# Residue swaps in a nanobody against a Cellvibrio antitoxin Xre-like protein

The target is the antitoxin Xre-like helix-turn-helix domain-containing protein from Cellvibrio.

Target sequence, possibly a single domain: MSLLAATIKQQSSSAFTPEHARAALQWLHKMSGADYWNLAVEEQAELLGGIPKRTYHEWKRRALAGEAVELSRDTLERLSLLLGIAKALQIIAPAERAELAYRWFTTPNQNPVFQGLSPKDYAIARGSIEALYTVRRYYDAARG

Starting nanobody (VHH) binder, numbered sequentially along the chain: EVQLVESGGGLVQAGGSLRLSCVASGINFGDNYFAWYRQPPGNERDWVATIGKRRTNYADSVKGRFTVSRDNAKNTLYLQMNSLEPEDTATYYCWDFRREIWGQGTLVTVSS

Folding the sequences together gives this model.
Amino acid sequence: MSLLAATIKQQSSSAFTPEHARAALQWLHKMSGADYWNLAVEEQAELLGGIPKRTYHEWKRRALAGEAVELSRDTLERLSLLLGIAKALQIIAPAERAELAYRWFTTPNQNPVFQGLSPKDYAIARGSIEALYTVRRYYDAARG
Amino acid sequence: EVQLVESGGGLVQAGGSLRLSCVASGINFGDNYFAWYRQPPGNERDWVATIGKRRTNYADSVKGRFTVSRDNAKNTLYLQMNSLEPEDTATYYCWDFRREIWGQGTLVTVSS
């Protein structure tokens, strides 16, 4: 137990191994549910770098089956950024309003940097990894 | 070789309407995100509206008066501007989010 828990806790701070990639894909699948980020499959694939839908379905199937998944450095870095964003949002959200941590990522944000989009749609619209860094830095600054 | 070219600007009296076009060349329009911005004389560029695959978003100052639409077959983005006010006077630009490129702009002058 404790090794896997420690591994998951470290995902926001360093590079992933193939075992971390599987766990991160399982995490993203859970976070894509209706009670969390409510992400369509194509939105998930776009956040990971515009991955073809069939390829992304195969990655998810293998990860959910407990199989190792080999991902590019770009995809791994994008997963790390998404984990970091989720962690930052959970830190910012009031303890009694934890659901806000999920809504803020997918609700239109009034900050001019997002140009009328939610942070999620902004990242998808730009498609670049720099857009994910912009979202991460925005929430890091909001933590104060 | 990717270019965005705006057209349709001109002089119009307050209360009037204009329809701007932005034609993209050298790319497939696809489901990419685009935006309209405007730059009033002597001011910074201001966001006007954003259009994605299924959603549009508008700045509060233009909600209900402006409508963005797209024709992917023609690689063309449109901005329909109704109930124009002198404060709408600006050079209007389209913006491609993914490629981070601007068009050259088209001037809209609204006289009182």

All structures and binding outcomes described here are predicted by computation, and none is measured.

(1) The sequence containing Arg98Lys and Arg99His, both in CDR3, is predicted to bind the target more loosely than the starting design. Lysine keeps the positive charge but lacks arginine's broad hydrogen-bonding group, while histidine is shorter and mostly neutral. Neither sequence can be placed reliably on the target, so contacts cannot explain the difference. The starting design remains the template, the best design so far, on which the next trial is built.

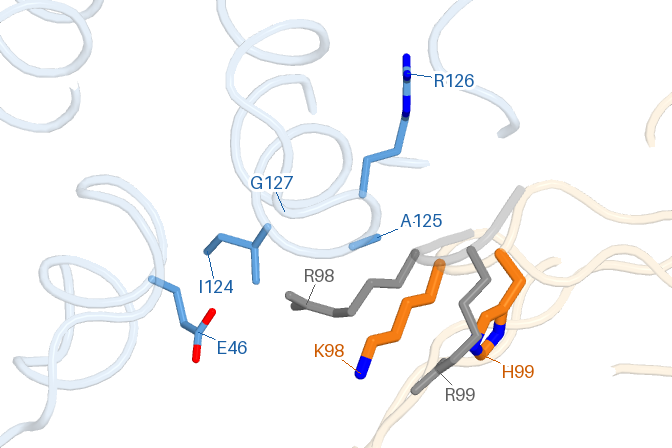
Arg98Lys and Arg99His, with old side chains in gray, new ones in orange, and target Glu46, Ile124, Ala125 and Arg126 in blue. Only one of the repeated predictions is pictured each time, with dashes for its possible hydrogen bonds; the description keeps to bonds found in a majority of the models.

(2) In this model, Arg55Leu in CDR2 appears to leave the nanobody better at binding the target. A defined complex now emerges, with binder Leu55 resting against target Leu117 and Asp121. A compact nonpolar side chain probably suits the surface around Leu117 better than a long, charged one. The swap enters the template.

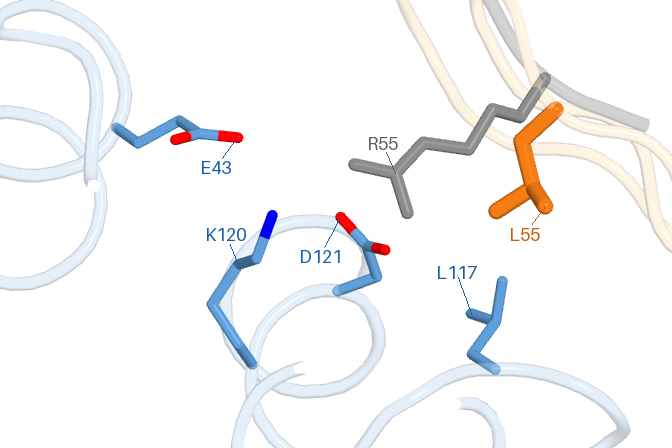
Arg55Leu with target Glu43, Leu117, Lys120 and Asp121.

(3) The predicted effect of Arg98Thr with Glu100Asp, both in CDR3, on binding is strongly negative. In the template, binder Arg98 forms a salt bridge with target Glu46 and hydrogen-bonds to the backbone of Ile124 and Ala125, while binder Glu100 pairs with target Arg126. The variant has no dependable placement. Both shorter side chains may fail to reach their partners, and threonine also lacks the charge, but their effects cannot be separated. Neither is kept.

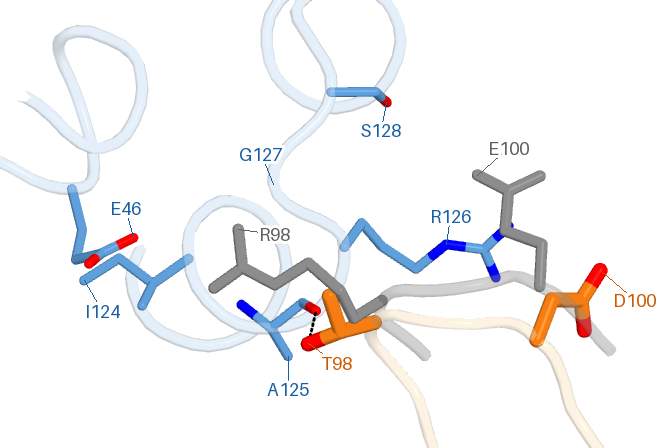
Arg98Thr and Glu100Asp with target Glu46, Ile124, Ala125 and Arg126.

(4) According to the structural model, Thr50Phe with Asn57Thr in CDR2 greatly decreases binding. Binder Thr50 normally hydrogen-bonds to the backbone of target Gln115 and touches Leu117, while binder Asn57 lies against target Gly116 and bonds to its backbone. With both replaced, the docking becomes uncertain. Phenylalanine lacks the hydroxyl and may crowd this target loop, although this trial alone cannot assign the loss. The template is unchanged.

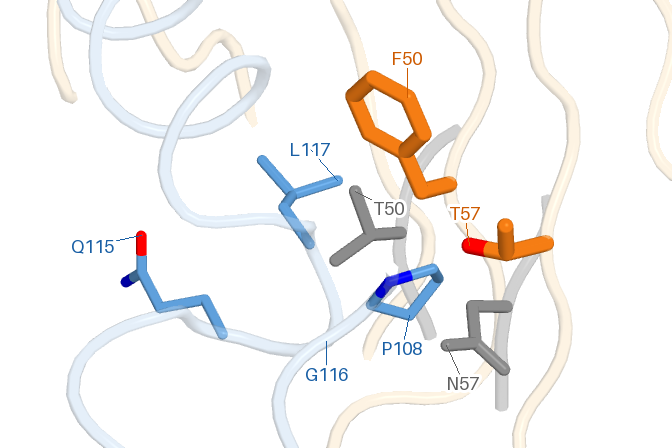
Thr50Phe and Asn57Thr with target Pro108, Gln115, Gly116 and Leu117.

(5) Applied to the template, Tyr33Met in CDR1 is predicted to disfavor binding strongly. Binder Tyr33 lies across target Leu117, Asp121 and Ala125 and hydrogen-bonds to Asp121, whereas the methionine variant yields no well-defined complex. Methionine has neither a flat ring nor a hydroxyl, which suggests that nonpolar bulk alone is insufficient here. Tyr33 stays.

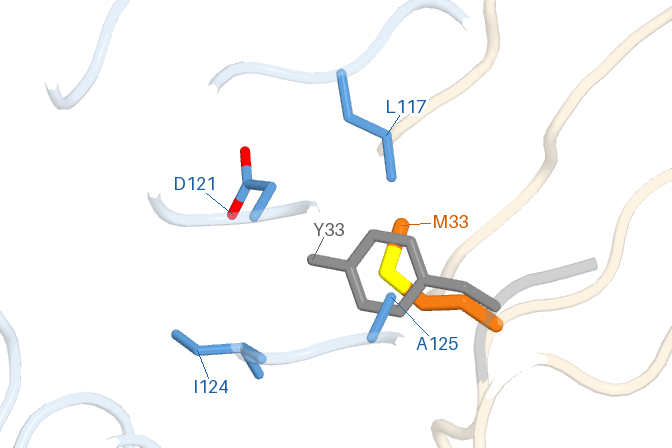
Tyr33Met with target Leu117, Asp121, Ile124 and Ala125.

(6) For Tyr33Asn in CDR1 with Thr50Asp in CDR2, the predicted outcome is a large loss of affinity. Both original residues combine a hydrogen bond with packing against target Leu117, and without them the binder's position is unresolved. Asparagine is probably too small to replace the ring, and aspartate would put a charge beside a nonpolar side chain. Either could be responsible, and both are discarded.

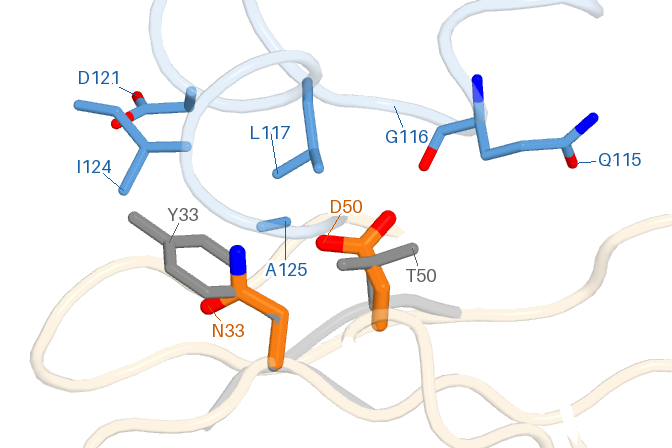
Tyr33Asn and Thr50Asp, laid onto the template's pose, with target Gln115, Leu117, Asp121 and Ala125.

(7) The sequence containing Tyr33His is predicted to bind more loosely. Binder His33 still touches target Ala125 but gives up the packing against Leu117 and Asp121 and the hydrogen bond to Asp121. The penalty is milder than with methionine, perhaps because a smaller ring preserves part of tyrosine's shape without matching its reach. The template keeps Tyr33.

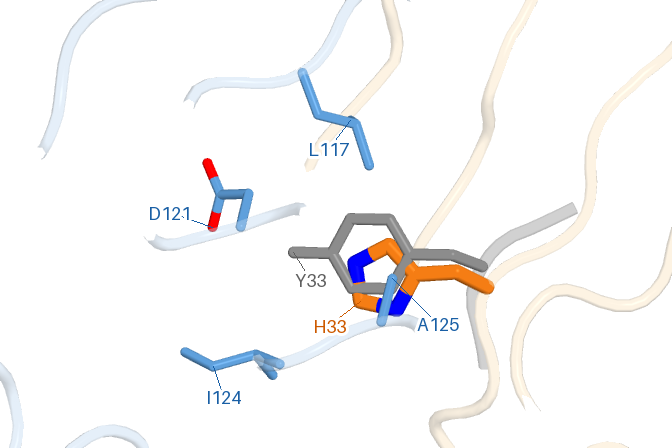
Tyr33His with target Leu117, Asp121, Ile124 and Ala125.

(8) In this model, Leu55Phe with Asn57Arg appears to leave the nanobody worse at binding. The template's Leu55 meets target Leu117 and Asp121, and its Asn57 bonds to the backbone of target Gly116. The variant is too uncertainly placed for its contacts to be read. Arginine may be too long for a close approach to the backbone, but neither CDR2 swap is isolated, and neither is carried forward.

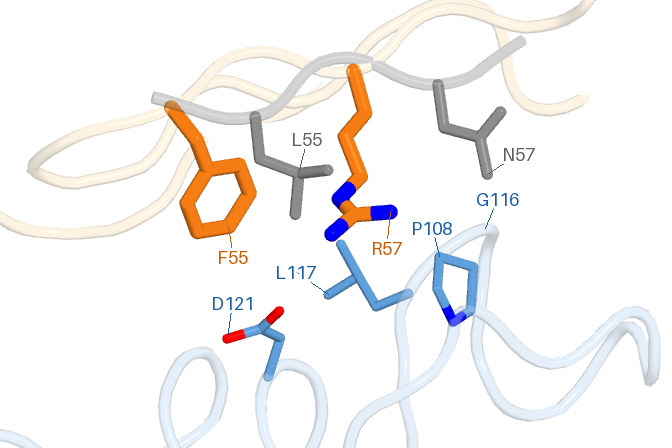
Leu55Phe and Asn57Arg with target Pro108, Gly116, Leu117 and Asp121.

(9) The computed effect of Arg98Phe on binding is strongly negative. Phenylalanine cannot reproduce the salt bridge from binder Arg98 to target Glu46 or its side-chain hydrogen bond to the Ile124 backbone, and no reliable complex results. This CDR3 position seems to need charge or hydrogen-bond donors more than bulk. Arg98 is retained.

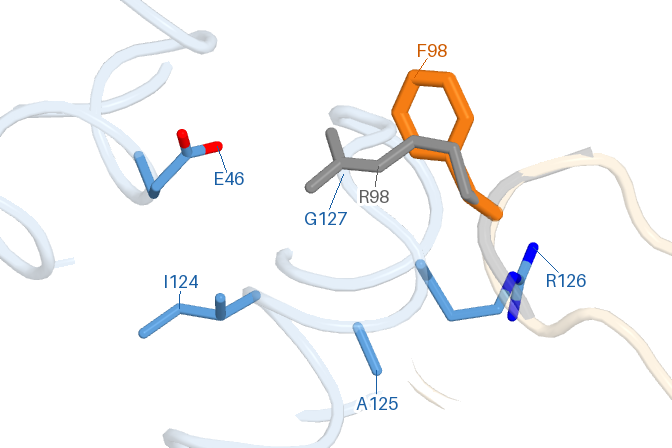
Arg98Phe with target Glu46, Ile124, Ala125 and Arg126.

(10) According to the structural model, Asn57Thr alone increases binding. Like asparagine, binder Thr57 sits against target Gly116 and hydrogen-bonds to its backbone. Elsewhere, binder Tyr33 stops packing against target Asp121, and binder Arg98 loses its main-chain bond to target Ala125, so the contacts do not explain the gain. Thr57 joins the template, and its benefit here points to Thr50Phe as the damaging swap in trial 4.

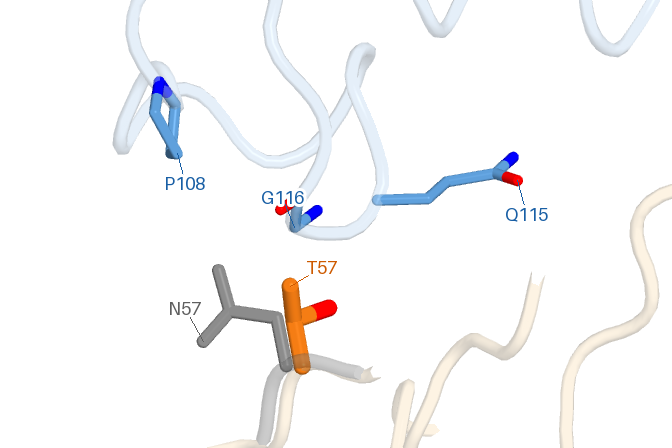
Asn57Thr with target Pro108, Gln115 and Gly116.

(11) Applied to the template, Lys53Arg in CDR2 is predicted to disfavor binding. Binder Lys53 has no consistent partner on the target, and Arg53 only grazes target Glu46. Binder Glu100 also moves away from the like charge of target Glu130. Neither change is obviously harmful, which leaves the loss unexplained. The swap is not adopted.

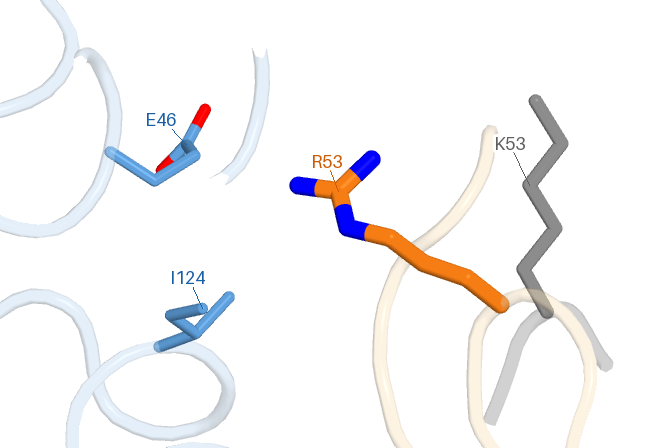
Lys53Arg with target Glu46 and Ile124.

(12) For Tyr33Arg in CDR1 with Leu55Val in CDR2, the predicted outcome is a large loss of affinity. Binder Tyr33 and Leu55 both cover target Leu117, with the tyrosine also bonding to Asp121, and the variant finds no clear binding arrangement. Arginine could in principle pair with Asp121, but removing the ring while shortening the leucine probably sacrifices too much packing. The individual effects are unknown, and both swaps are dropped.

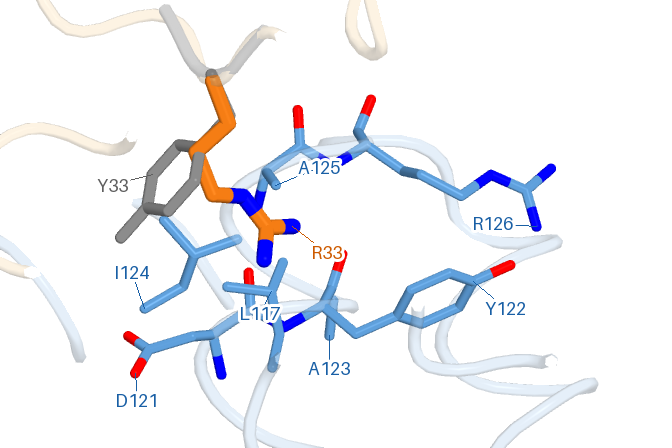
Tyr33Arg, laid onto the template's pose, with target Leu117, Asp121, Ile124 and Ala125.

(13) The sequence containing Phe97Ile and Arg98Ile in CDR3 is predicted to bind much more loosely. Binder Phe97 ordinarily rests on target Gln115, Leu117 and Ala125, while binder Arg98 engages target Glu46 and the Ile124 backbone. The variant cannot be positioned with confidence. Given trial 9, losing arginine could be sufficient, so the need for a ring at position 97 remains unproven. The template stands.

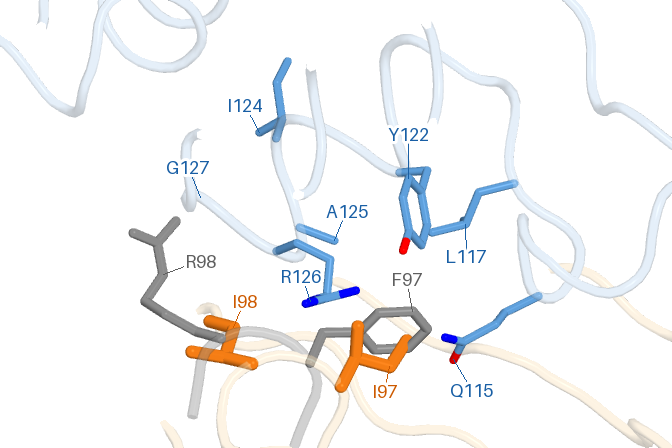
Phe97Ile and Arg98Ile with target Gln115, Leu117, Ile124 and Ala125.

(14) In this model, Lys53Arg with Leu55Tyr appears to leave the nanobody far better at binding. Binder Tyr55 keeps leucine's contacts with target Leu117 and Asp121, extends to Pro108, and hydrogen-bonds to Asp121 and the Ser118 backbone. Binder Arg53 now forms a salt bridge with target Glu46, while binder Arg98 loses that bridge and regains its main-chain bond to target Ala125. Binder Tyr33 and Thr57 gain packing against target Asp121 and Pro108, respectively. Because Lys53Arg alone is unfavorable, tyrosine's ring and hydroxyl are the likelier source of the gain, but Leu55Tyr is not tested alone and the two may cooperate. Both enter the template.

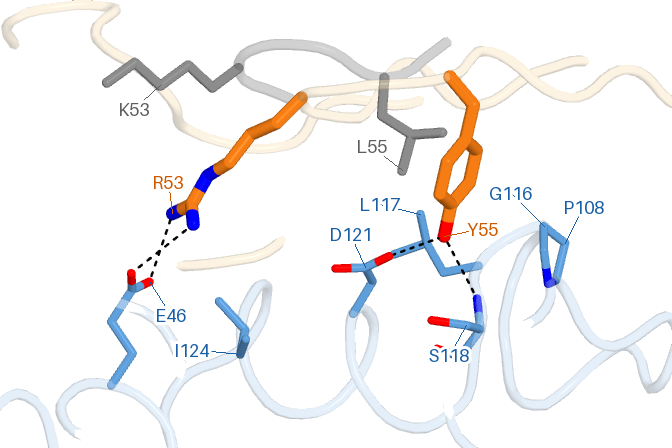
Lys53Arg and Leu55Tyr with target Glu46, Pro108, Leu117, Ser118 and Asp121.

(15) The predicted effect of Tyr55Arg, which restores the starting residue, is strongly negative. Binder Arg55 touches only target Pro108, losing the packing against Leu117 and Asp121 and the hydrogen bonds to Ser118 and Asp121. Binder Thr57 also parts from target Pro108. Despite the nearby acidic residue, a flexible cation seems a poor substitute for a rigid, hydroxyl-bearing ring, in line with trial 2. Tyr55 stays.

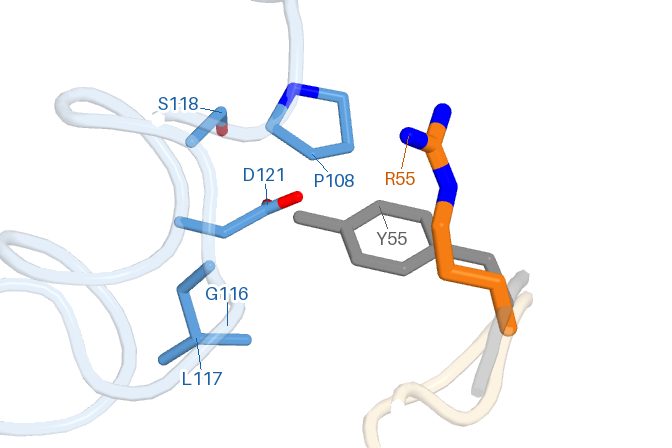
Tyr55Arg with target Pro108, Leu117, Ser118 and Asp121.

(16) According to the structural model, Tyr55Ile in CDR2 with Phe97Asp in CDR3 greatly decreases binding. The swaps remove two binder rings from target Leu117, and the complex is no longer well defined. Isoleucine cannot make tyrosine's side-chain hydrogen bonds, and aspartate would be costly to bury against target Leu117 and Ala125. Both may contribute, and neither is kept.

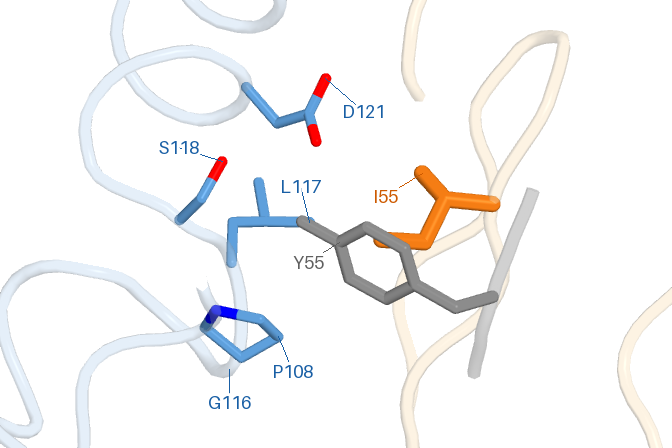
Tyr55Ile with target Pro108, Leu117, Ser118 and Asp121.

(17) Applied to the template, Asn32Arg in CDR1 is predicted to be roughly neutral for binding. Neither side chain makes a lasting contact with the target. Although it neighbors binder Tyr33, this position apparently tolerates added length and charge because it has little part in the interface. The template keeps Asn32.

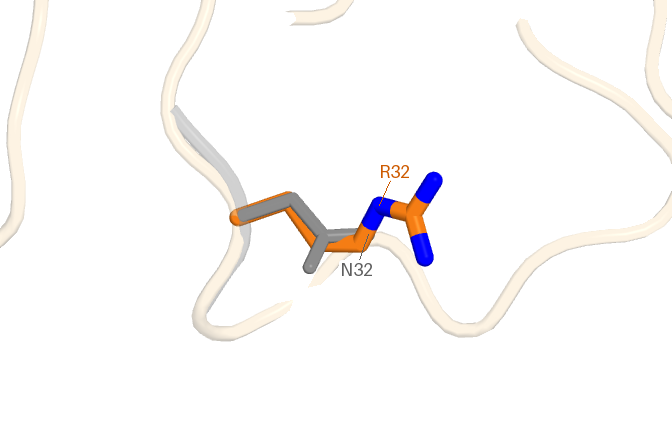
Asn32Arg, with no target residue near enough to be drawn.

(18) For Thr57Lys in CDR2, the predicted outcome is a large loss of affinity. Binder Lys57 still touches target Pro108 but no longer packs against or bonds to Gly116. Binder Trp47 and Thr50 also lose their hydrogen bonds to the backbone of target Gln115, suggesting that the long side chain pushes this loop away. New contacts elsewhere, including a restored salt bridge from binder Arg98 to target Glu46, do not compensate. Thr57 is retained.

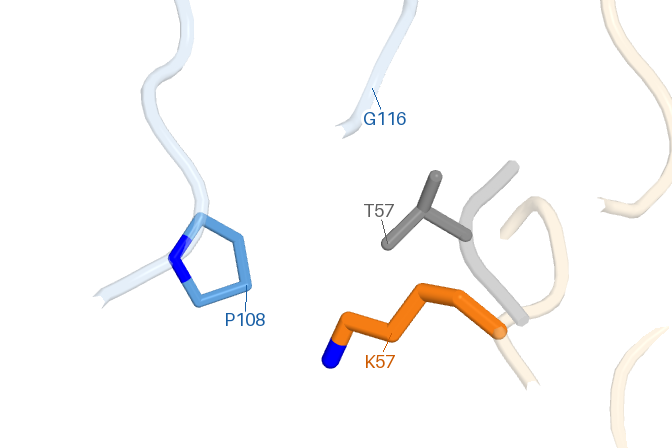
Thr57Lys with target Pro108 and Gly116.

The best design overall comes from trial 14. It differs from the start by Lys53Arg, Arg55Tyr and Asn57Thr, all in CDR2, and is predicted to bind far better, with a confidently modelled interface.

Final sequence: EVQLVESGGGLVQAGGSLRLSCVASGINFGDNYFAWYRQPPGNERDWVATIGRRYTTYADSVKGRFTVSRDNAKNTLYLQMNSLEPEDTATYYCWDFRREIWGQGTLVTVSS

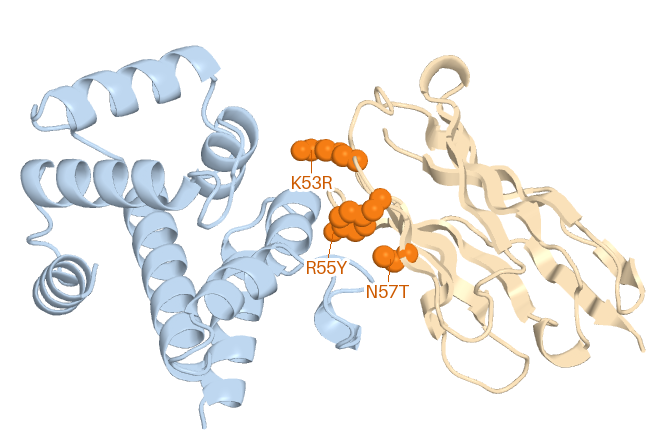
The final complex, with the target in pale blue, the binder in pale orange and the side chains that differ from the start as orange spheres.

The predictions favor a binder that surrounds target Leu117 with aromatic side chains and hydrogen-bonds to the neighboring Asp121. Tyrosines at binder positions 33 and 55 do both, and Phe97 adds nonpolar packing. Along the backbone of target Gln115 and Gly116, they favor short polar side chains, with threonine at binder positions 50 and 57. The framework residues Tyr37 and Trp47 also hydrogen-bond to target Gln115.

Around this center, the favored design pairs binder Arg53, Arg54 and Glu100 with target Glu46, Glu43 and Arg126, respectively, although no trial isolates a benefit from these salt bridges. Position 98 prefers arginine, which in the final model hydrogen-bonds to the target backbone from Ile124 to Arg126.

The predictions argue against replacing either tyrosine or Arg98, placing bulky or long side chains at positions 50 and 57, and bringing charges up against target Leu117. Salt bridges at the edge are not expected to make up for a disrupted fit against the target's Gln115 to Leu117 loop.